# Designing a minibinder for a bacterial iron-sulfur cluster assembly accessory protein

The target was a bacterial iron-sulfur cluster assembly accessory protein.

Target sequence: MITVTDHAAKKVKEVLERQGKTEGAIRVQVKGGGCSGMQYTFSLVDGPRPDDQVITDKGVRLCVDPKSAVFLQGAEVDFVEAFINGGFKVRNPNATGSCSCGESFSA

Starting minibinder: SEITDVGAYVEKDGDRRTVHVLLWERDKNGNLIITLYEWRGRRGDQRLIRRARRVFRQVTDPRLRRLARRLLRRIRREVNH

Folding the sequences together gives this model.
């Protein structure tokens, strides 16, 4: 099950409100995997698609497509104050692979 | 979609480096999309720098291109040191 931190939940609610989507959700999608890296996409949407897994955590609706749900099992979405603008961070236990040997797999 | 902001950060753990690049975009319907790219490697791994640069090449706005170049210089420093 994917979760959000308090900081990420606050940020998502702020952005949804600014987009006029106070009853909306954040949709999380994973592309890629393996040694070359992960790509996570966060979309602000009005609601879930028919096949989405829907989770509510800390007052935020998260929608995850079925394929991404496998890769996001146990993942946590955080928001960090980074170099210039800050941004979302995903702590994903499925993305911890050791790819130094060239045959490793990571999600 | 149109890129409207960029971000980056590098996590260090000993010799390990994890590079994060963020693109803030709006799709054709005006919806906000945030894409997070994440690559793992070691100190001095030039692949991390090249991959970040490839993502930043998507940026066309001159102000954001200047910001992206600053972020890339910072990424290079953090990866190499």
């Amino acid at each position: 099950m994917i979760t959000v931190t308090d900081h990420a939940a606050k940020k998502v609610k702020e952005v949804l409100e600014r987009q006029g989507k106070t009853e909306g959700a954040i949709r999380v999608q994973v592309k890629g995997g393996g040694c070359s890296g992960m790509q996570y996409t966060f979309s602000l949407v009005d609601g879930p698609r028919p096949d989405d897994q829907v989770i509510t955590d800390k007052g935020v609706r998260l929608c995850v497509d079925p394929k991404s749900a496998v890769f996001l099992q146990g993942a946590e979405v955080d928001f960090v104050e980074a170099f210039i603008n800050g941004g979302f961070k995903v702590r994903n236990p499925n993305a911890t692979g050791s790819c130094s040997c060239g045959e490793s797999f990571s999600a | 979609s149109e890129i409207t902001d960029v971000g980056a950060y590098v996590e260090k753990d000993g010799d390990r480096r994890t590079v994060h690049v963020l693109l803030w975009e709006r799709d054709k319907n005006g919806n906000l999309i945030i894409t997070l790219y994440e690559w793992r490697g070691r100190r001095g791994d030039q692949r991390l720098i090249r991959r970040a640069r490839r993502v930043f090449r998507q940026v066309t706005d001159p102000r954001l291109r200047r910001l992206a170049r600053r972020l890339l210089r910072r990424i290079r420093r953090e990866v190499n040191h």

All structures and binding outcomes here were predicted by computation, and none was measured.

## The third strand and its neighbours

Trial 1 made two replacements in the binder's third strand, E to I at position 38 and W to S at position 39, which together weakened predicted binding. I38 kept the backbone pairing with target M38 and added contact with target Y40. S39, however, only grazed target S36, whose backbone had formed a hydrogen bond with W39. Losing that bond or the acid at position 38 may have been the cost. The starting design remained the incumbent, the best design so far.

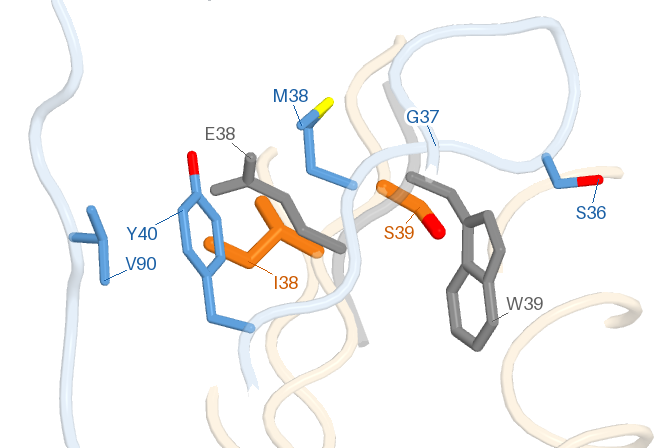
E to I at position 38 and W to S at position 39 near target S36, M38 and Y40, with old side chains gray, new ones orange and target residues blue. Each close-up shows one of several predicted models, with close polar atoms joined by dashes; some don't hold up in repeat predictions, and the text doesn't count them.

In trial 2, with R to K at position 26 and L to I at position 36, the binder's predicted hold was about the same. K26, in the second strand, lost the arginine's hydrogen bond to target Q19. I36 stayed paired with the backbone of target Y40, while its side chain traded target K89 and V90 for F42 and F88, and binder I34 lost contact with F42. One hydrophobic arrangement seemed to serve as well as the other, and neither replacement was kept.

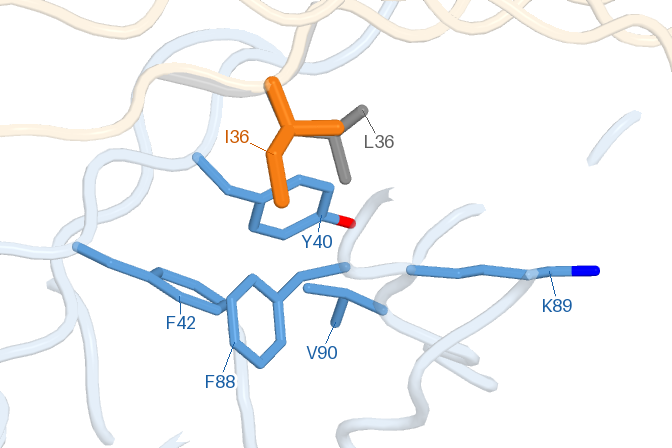
L to I at position 36, beside target Y40, F42, F88, K89 and V90.

Trial 3 set Y to I at position 9 and E to F at position 38 against the incumbent, and the incumbent had a large predicted advantage. In the first strand, the smaller I9 still met target V80 and F83 but no longer reached A82. F38 lay against target M38 and Y40, while binder L67 lost target I84. As in trial 1, added hydrophobic contact at position 38 did not make up for whatever the pair of replacements cost.

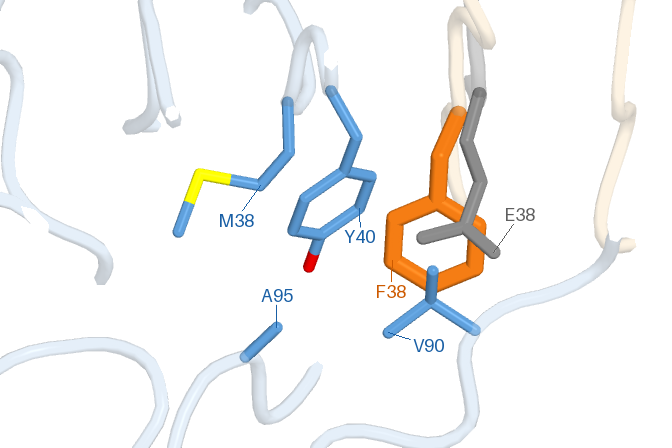
E to F at position 38, with target M38, Y40 and V90.

## Polar groups around target N85 and K89

Trial 4 introduced D to N at position 5 and H to D at position 20, strengthening predicted binding. N5, in the first strand, hydrogen-bonded to target N85 as the aspartate had. In the second strand, H20 had made no lasting contact, whereas D20 formed a salt bridge with target K89. Binder E38 also gained a bridge to K89, and binder E78 met target F83. Acids gathering around the lysine offered the likeliest explanation, although neither replacement was tested alone. This variant became the incumbent.

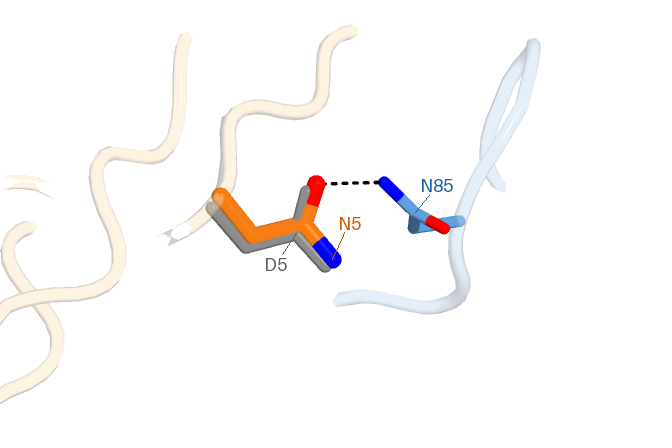
D to N at position 5, next to target N85.

With E to K at position 11 and E to H at position 38, the predicted hold in trial 5 was far weaker. Both glutamates had formed salt bridges with target K89. K11, in the first strand, hardly met that residue, and H38 kept the backbone pairing and rested against target M38 but lost the bridge. Stripping negative charge from around K89 probably explained much of the drop, and the variant was discarded.

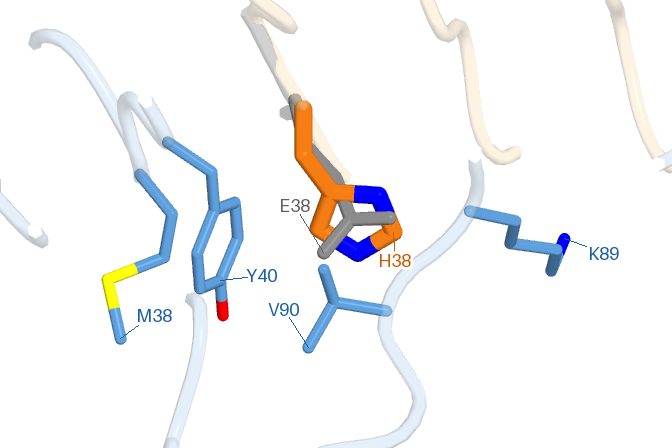
E to H at position 38, among target M38, Y40, K89 and V90.

## Binder position 36 and the first strand

Trial 6 compared G to S at position 7 and L to N at position 36 with the incumbent, and the predicted advantage went to the variant. G7 had made no consistent contact, but S7 lay against target N85 and hydrogen-bonded to the backbone of target G86. N36 gave up the leucine's contacts with the side chains of target Y40, F42 and K89, kept the strand pairing, and bonded to the backbone of target F88. Both small polar side chains thus found exposed backbone groups, and both were carried forward.

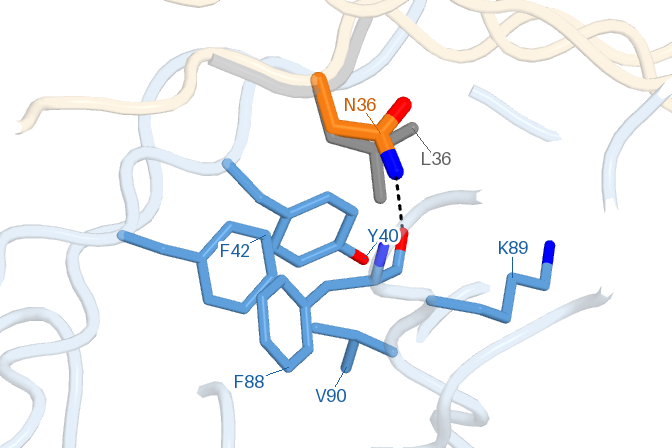
L to N at position 36, near target Y40, F42, F88 and K89.

Trial 7, with N to L at position 36 and R to L at position 74, left predicted binding about as it was. L36 recovered its hydrophobic contacts and lost the bond to target F88. In the second helix, L74 met target F83 as the arginine had. The tie suggested that S7 had mattered more than N36 in trial 6, though the change at position 74 left that uncertain. The incumbent stayed.

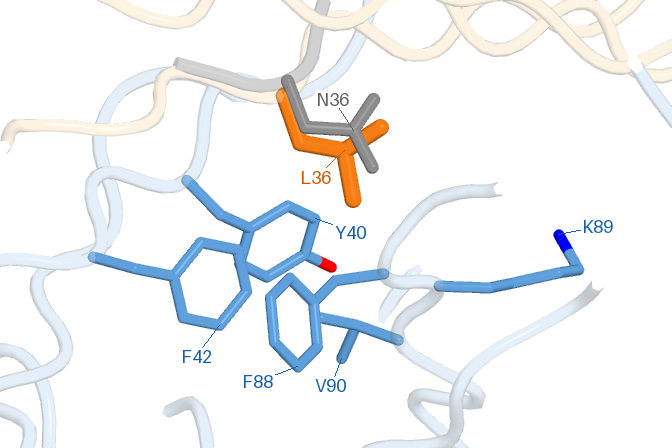
N to L at position 36, facing target Y40, F42, F88 and K89.

In trial 8, the variant with E to K at position 11 and N to G at position 36 had a much weaker predicted hold and was dropped. E11 had bridged to target K89 and R91, whereas K11 placed a positive charge near R91. G36 retained only the backbone pairing with target Y40. Both variants carrying K11 had fared badly, which pointed to charge repulsion, but glycine could also have loosened the third strand.

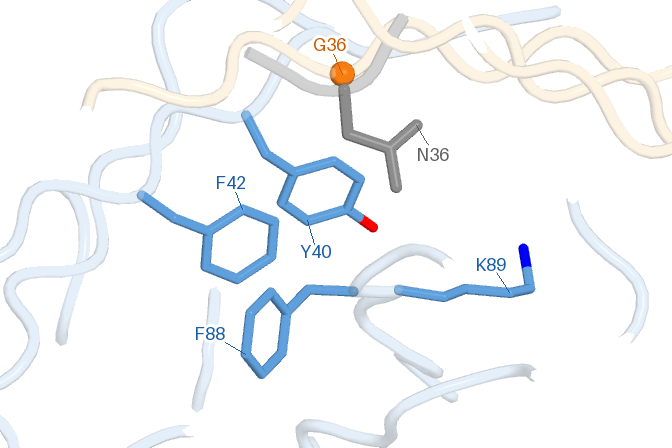
N to G at position 36, with target Y40, F42, F88 and K89.

## The sheet along target F83, F88 and S43

Trial 9 tested A to G at position 8 and I to Y at position 33, and predictions favored the incumbent by a wide margin. A8 had made a backbone hydrogen bond with target F83, while G8 only brushed the loop from A82 to I84. In the third strand, Y33 rested against target S43, which I33 had scarcely reached, and binder N31 lost its hydrogen bond to target K21. A flexible glycine may have unsettled the first strand, though the bulky tyrosine could have shared the blame.

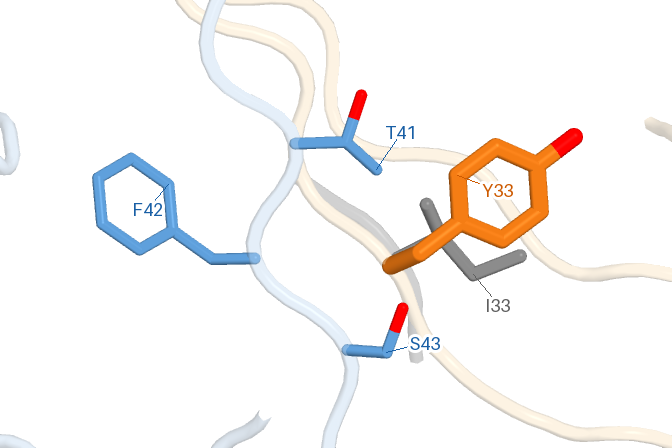
I to Y at position 33, opposite target T41, F42 and S43.

Trial 10 made a single replacement, L to W at position 22, which strengthened predicted binding. From the second strand, L22 had contacted only target G87. The larger indole spread across target V80, A82, G87 and F88, and its ring nitrogen could supply the new hydrogen bond to the F88 backbone. Binder S7 also gained a bond to the backbone of target I84. Binder N36 lost its bond to F88 and binder E11 its bridge to K89, but filling this hydrophobic patch apparently outweighed both losses. W22 was carried forward.

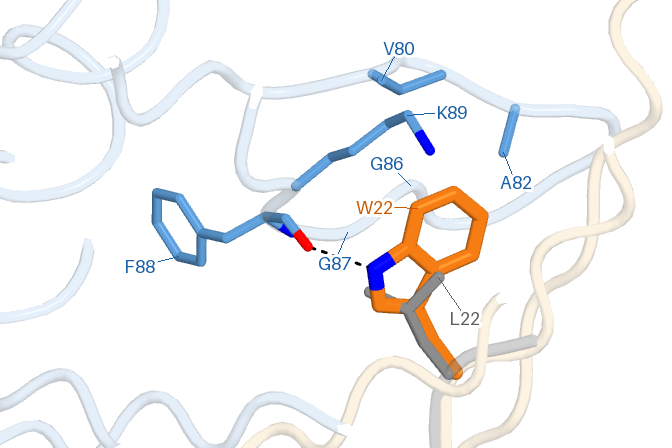
L to W at position 22, among target V80, A82, G87 and F88.

## The helices and the interface rim

With R to L at both positions 51 and 74, the predicted hold in trial 11 was essentially unchanged, and the incumbent stood. R51, in the first helix, had only skimmed target S36, and L51 made no persistent contact. L74 again preserved the contact with target F83, suggesting that this position needed a stretch of hydrocarbon more than a charge.

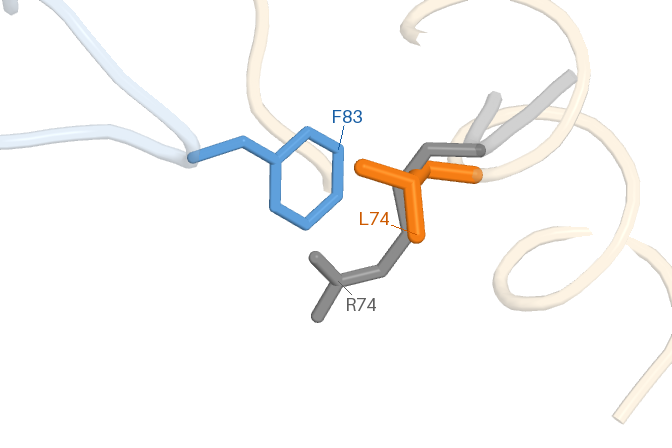
R to L at position 74, beside target F83.

Trial 12 matched N to Q at position 5 and R to S at position 40 against the incumbent, for a predicted tie. Q5 kept the hydrogen bond to target N85. In the third strand, R40 had touched target S106 but sat near the similarly charged K89. S40 removed both features, and binder E11 regained its bridge to K89. Gains and losses may have cancelled, and neither replacement was retained.

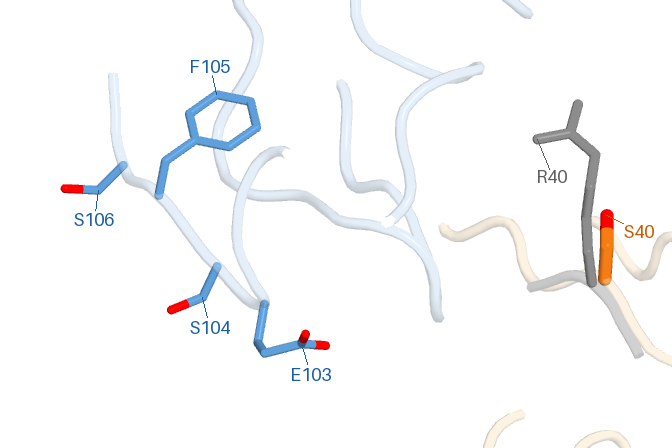
R to S at position 40, near target E103, S104, F105 and S106.

In trial 13, A to L at position 8 made little difference to predicted binding and was not adopted. L8 kept the backbone bond to target F83 and added side-chain contact with it. However, binder L71 lost F83 and binder W24 lost target G86, so the extra bulk seemed only to redistribute contact.

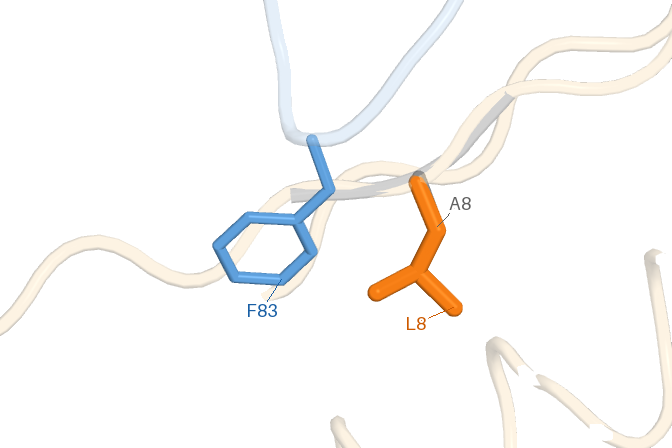
A to L at position 8, next to target F83.

The trial 14 variant, L to M at position 71, had about the same predicted hold as the incumbent, which stayed. L71, in the second helix, had rested against target F83 and I84, while M71 made only glancing contact with I84. That this loss cost so little suggested a supporting role for the position.

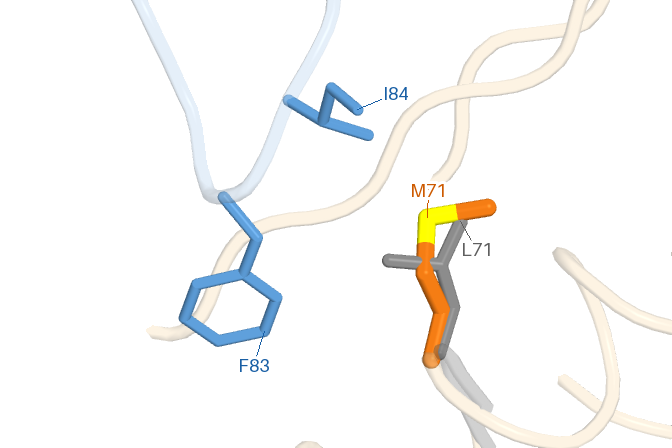
L to M at position 71, with target F83 and I84.

Trial 15 compared V to A at position 6 and I to V at position 33 with the incumbent, and predictions showed no clear advantage either way. A6 kept the hydrogen bond to target N85, which came from the binder's backbone. V33, like I33, lay at the fringe of target T41, F42 and S43. Neither side chain appeared to carry much load, and the incumbent was retained.

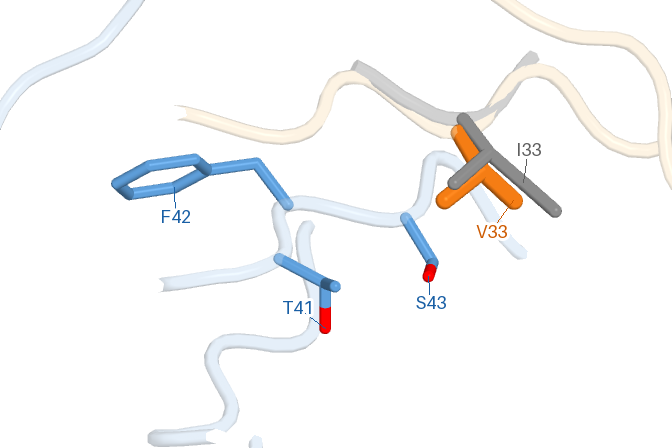
I to V at position 33, across from target T41, F42 and S43.

Trial 16, with Y to T at position 37 and R to L at position 51, left predicted binding roughly level and was not carried forward. In the third strand, T37 exchanged the tyrosine's surface contact with target Q39 for a hydrogen bond, apparently an even trade. L51 remained peripheral, just grazing target C35.

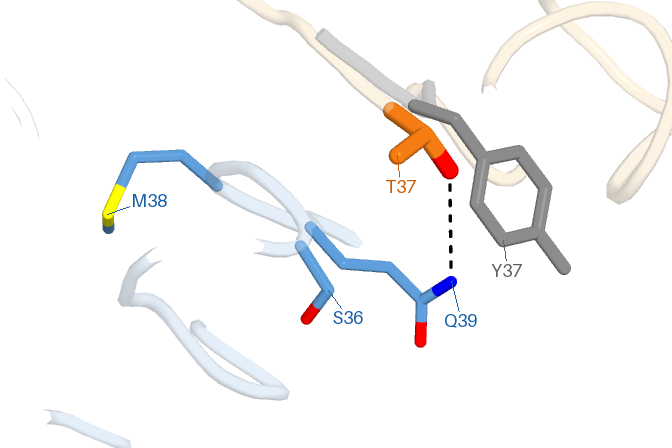
Y to T at position 37, near target S36, M38 and Q39.

## What the target wants from a binder

The best design came from trial 10, with a confidently modelled interface and far stronger predicted binding than the start. It carried N5, S7, D20, W22 and N36.

Final minibinder: SEITNVSAYVEKDGDRRTVDVWLWERDKNGNLIITNYEWRGRRGDQRLIRRARRVFRQVTDPRLRRLARRLLRRIRREVNH

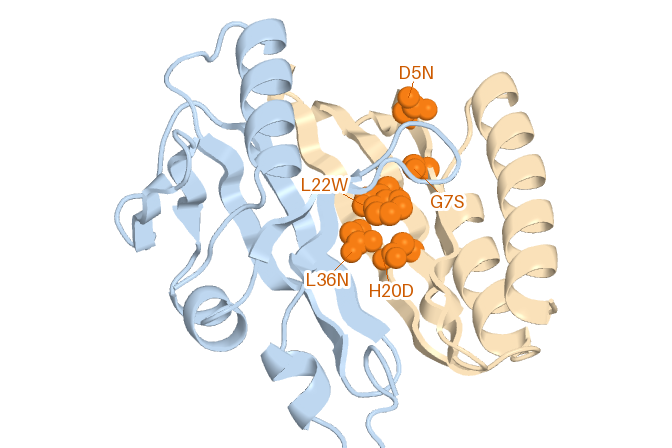
The whole final complex, with the target pale blue, the binder pale orange and side chains that differ from the start as orange spheres.

The predictions favored a binder that paired backbones along two edges. Binder positions 32, 34, 36 and 38 ran along target L44, F42, Y40 and M38, while binder positions 5 to 8 followed the target loop from F83 to G86, with a small hydrogen-bonding residue suited to position 7. Tryptophan at binder position 22, covering target V80, A82, G87 and F88, gave the only predicted gain traceable to a single replacement. Binder Y9, V10 and the second helix supplied further hydrophobic cover for target F83.

The predictions also favored acids at binder positions 11, 20 and 38, facing target K89 and R91. They argued against lysine at position 11, loss of the glutamate at 38, and glycine at 8 or 36, although each of these was tested only alongside another replacement. Position 36 accepted leucine, isoleucine or asparagine, and the replacements tried at binder positions 6, 37, 40, 51, 71 and 74 brought little predicted change.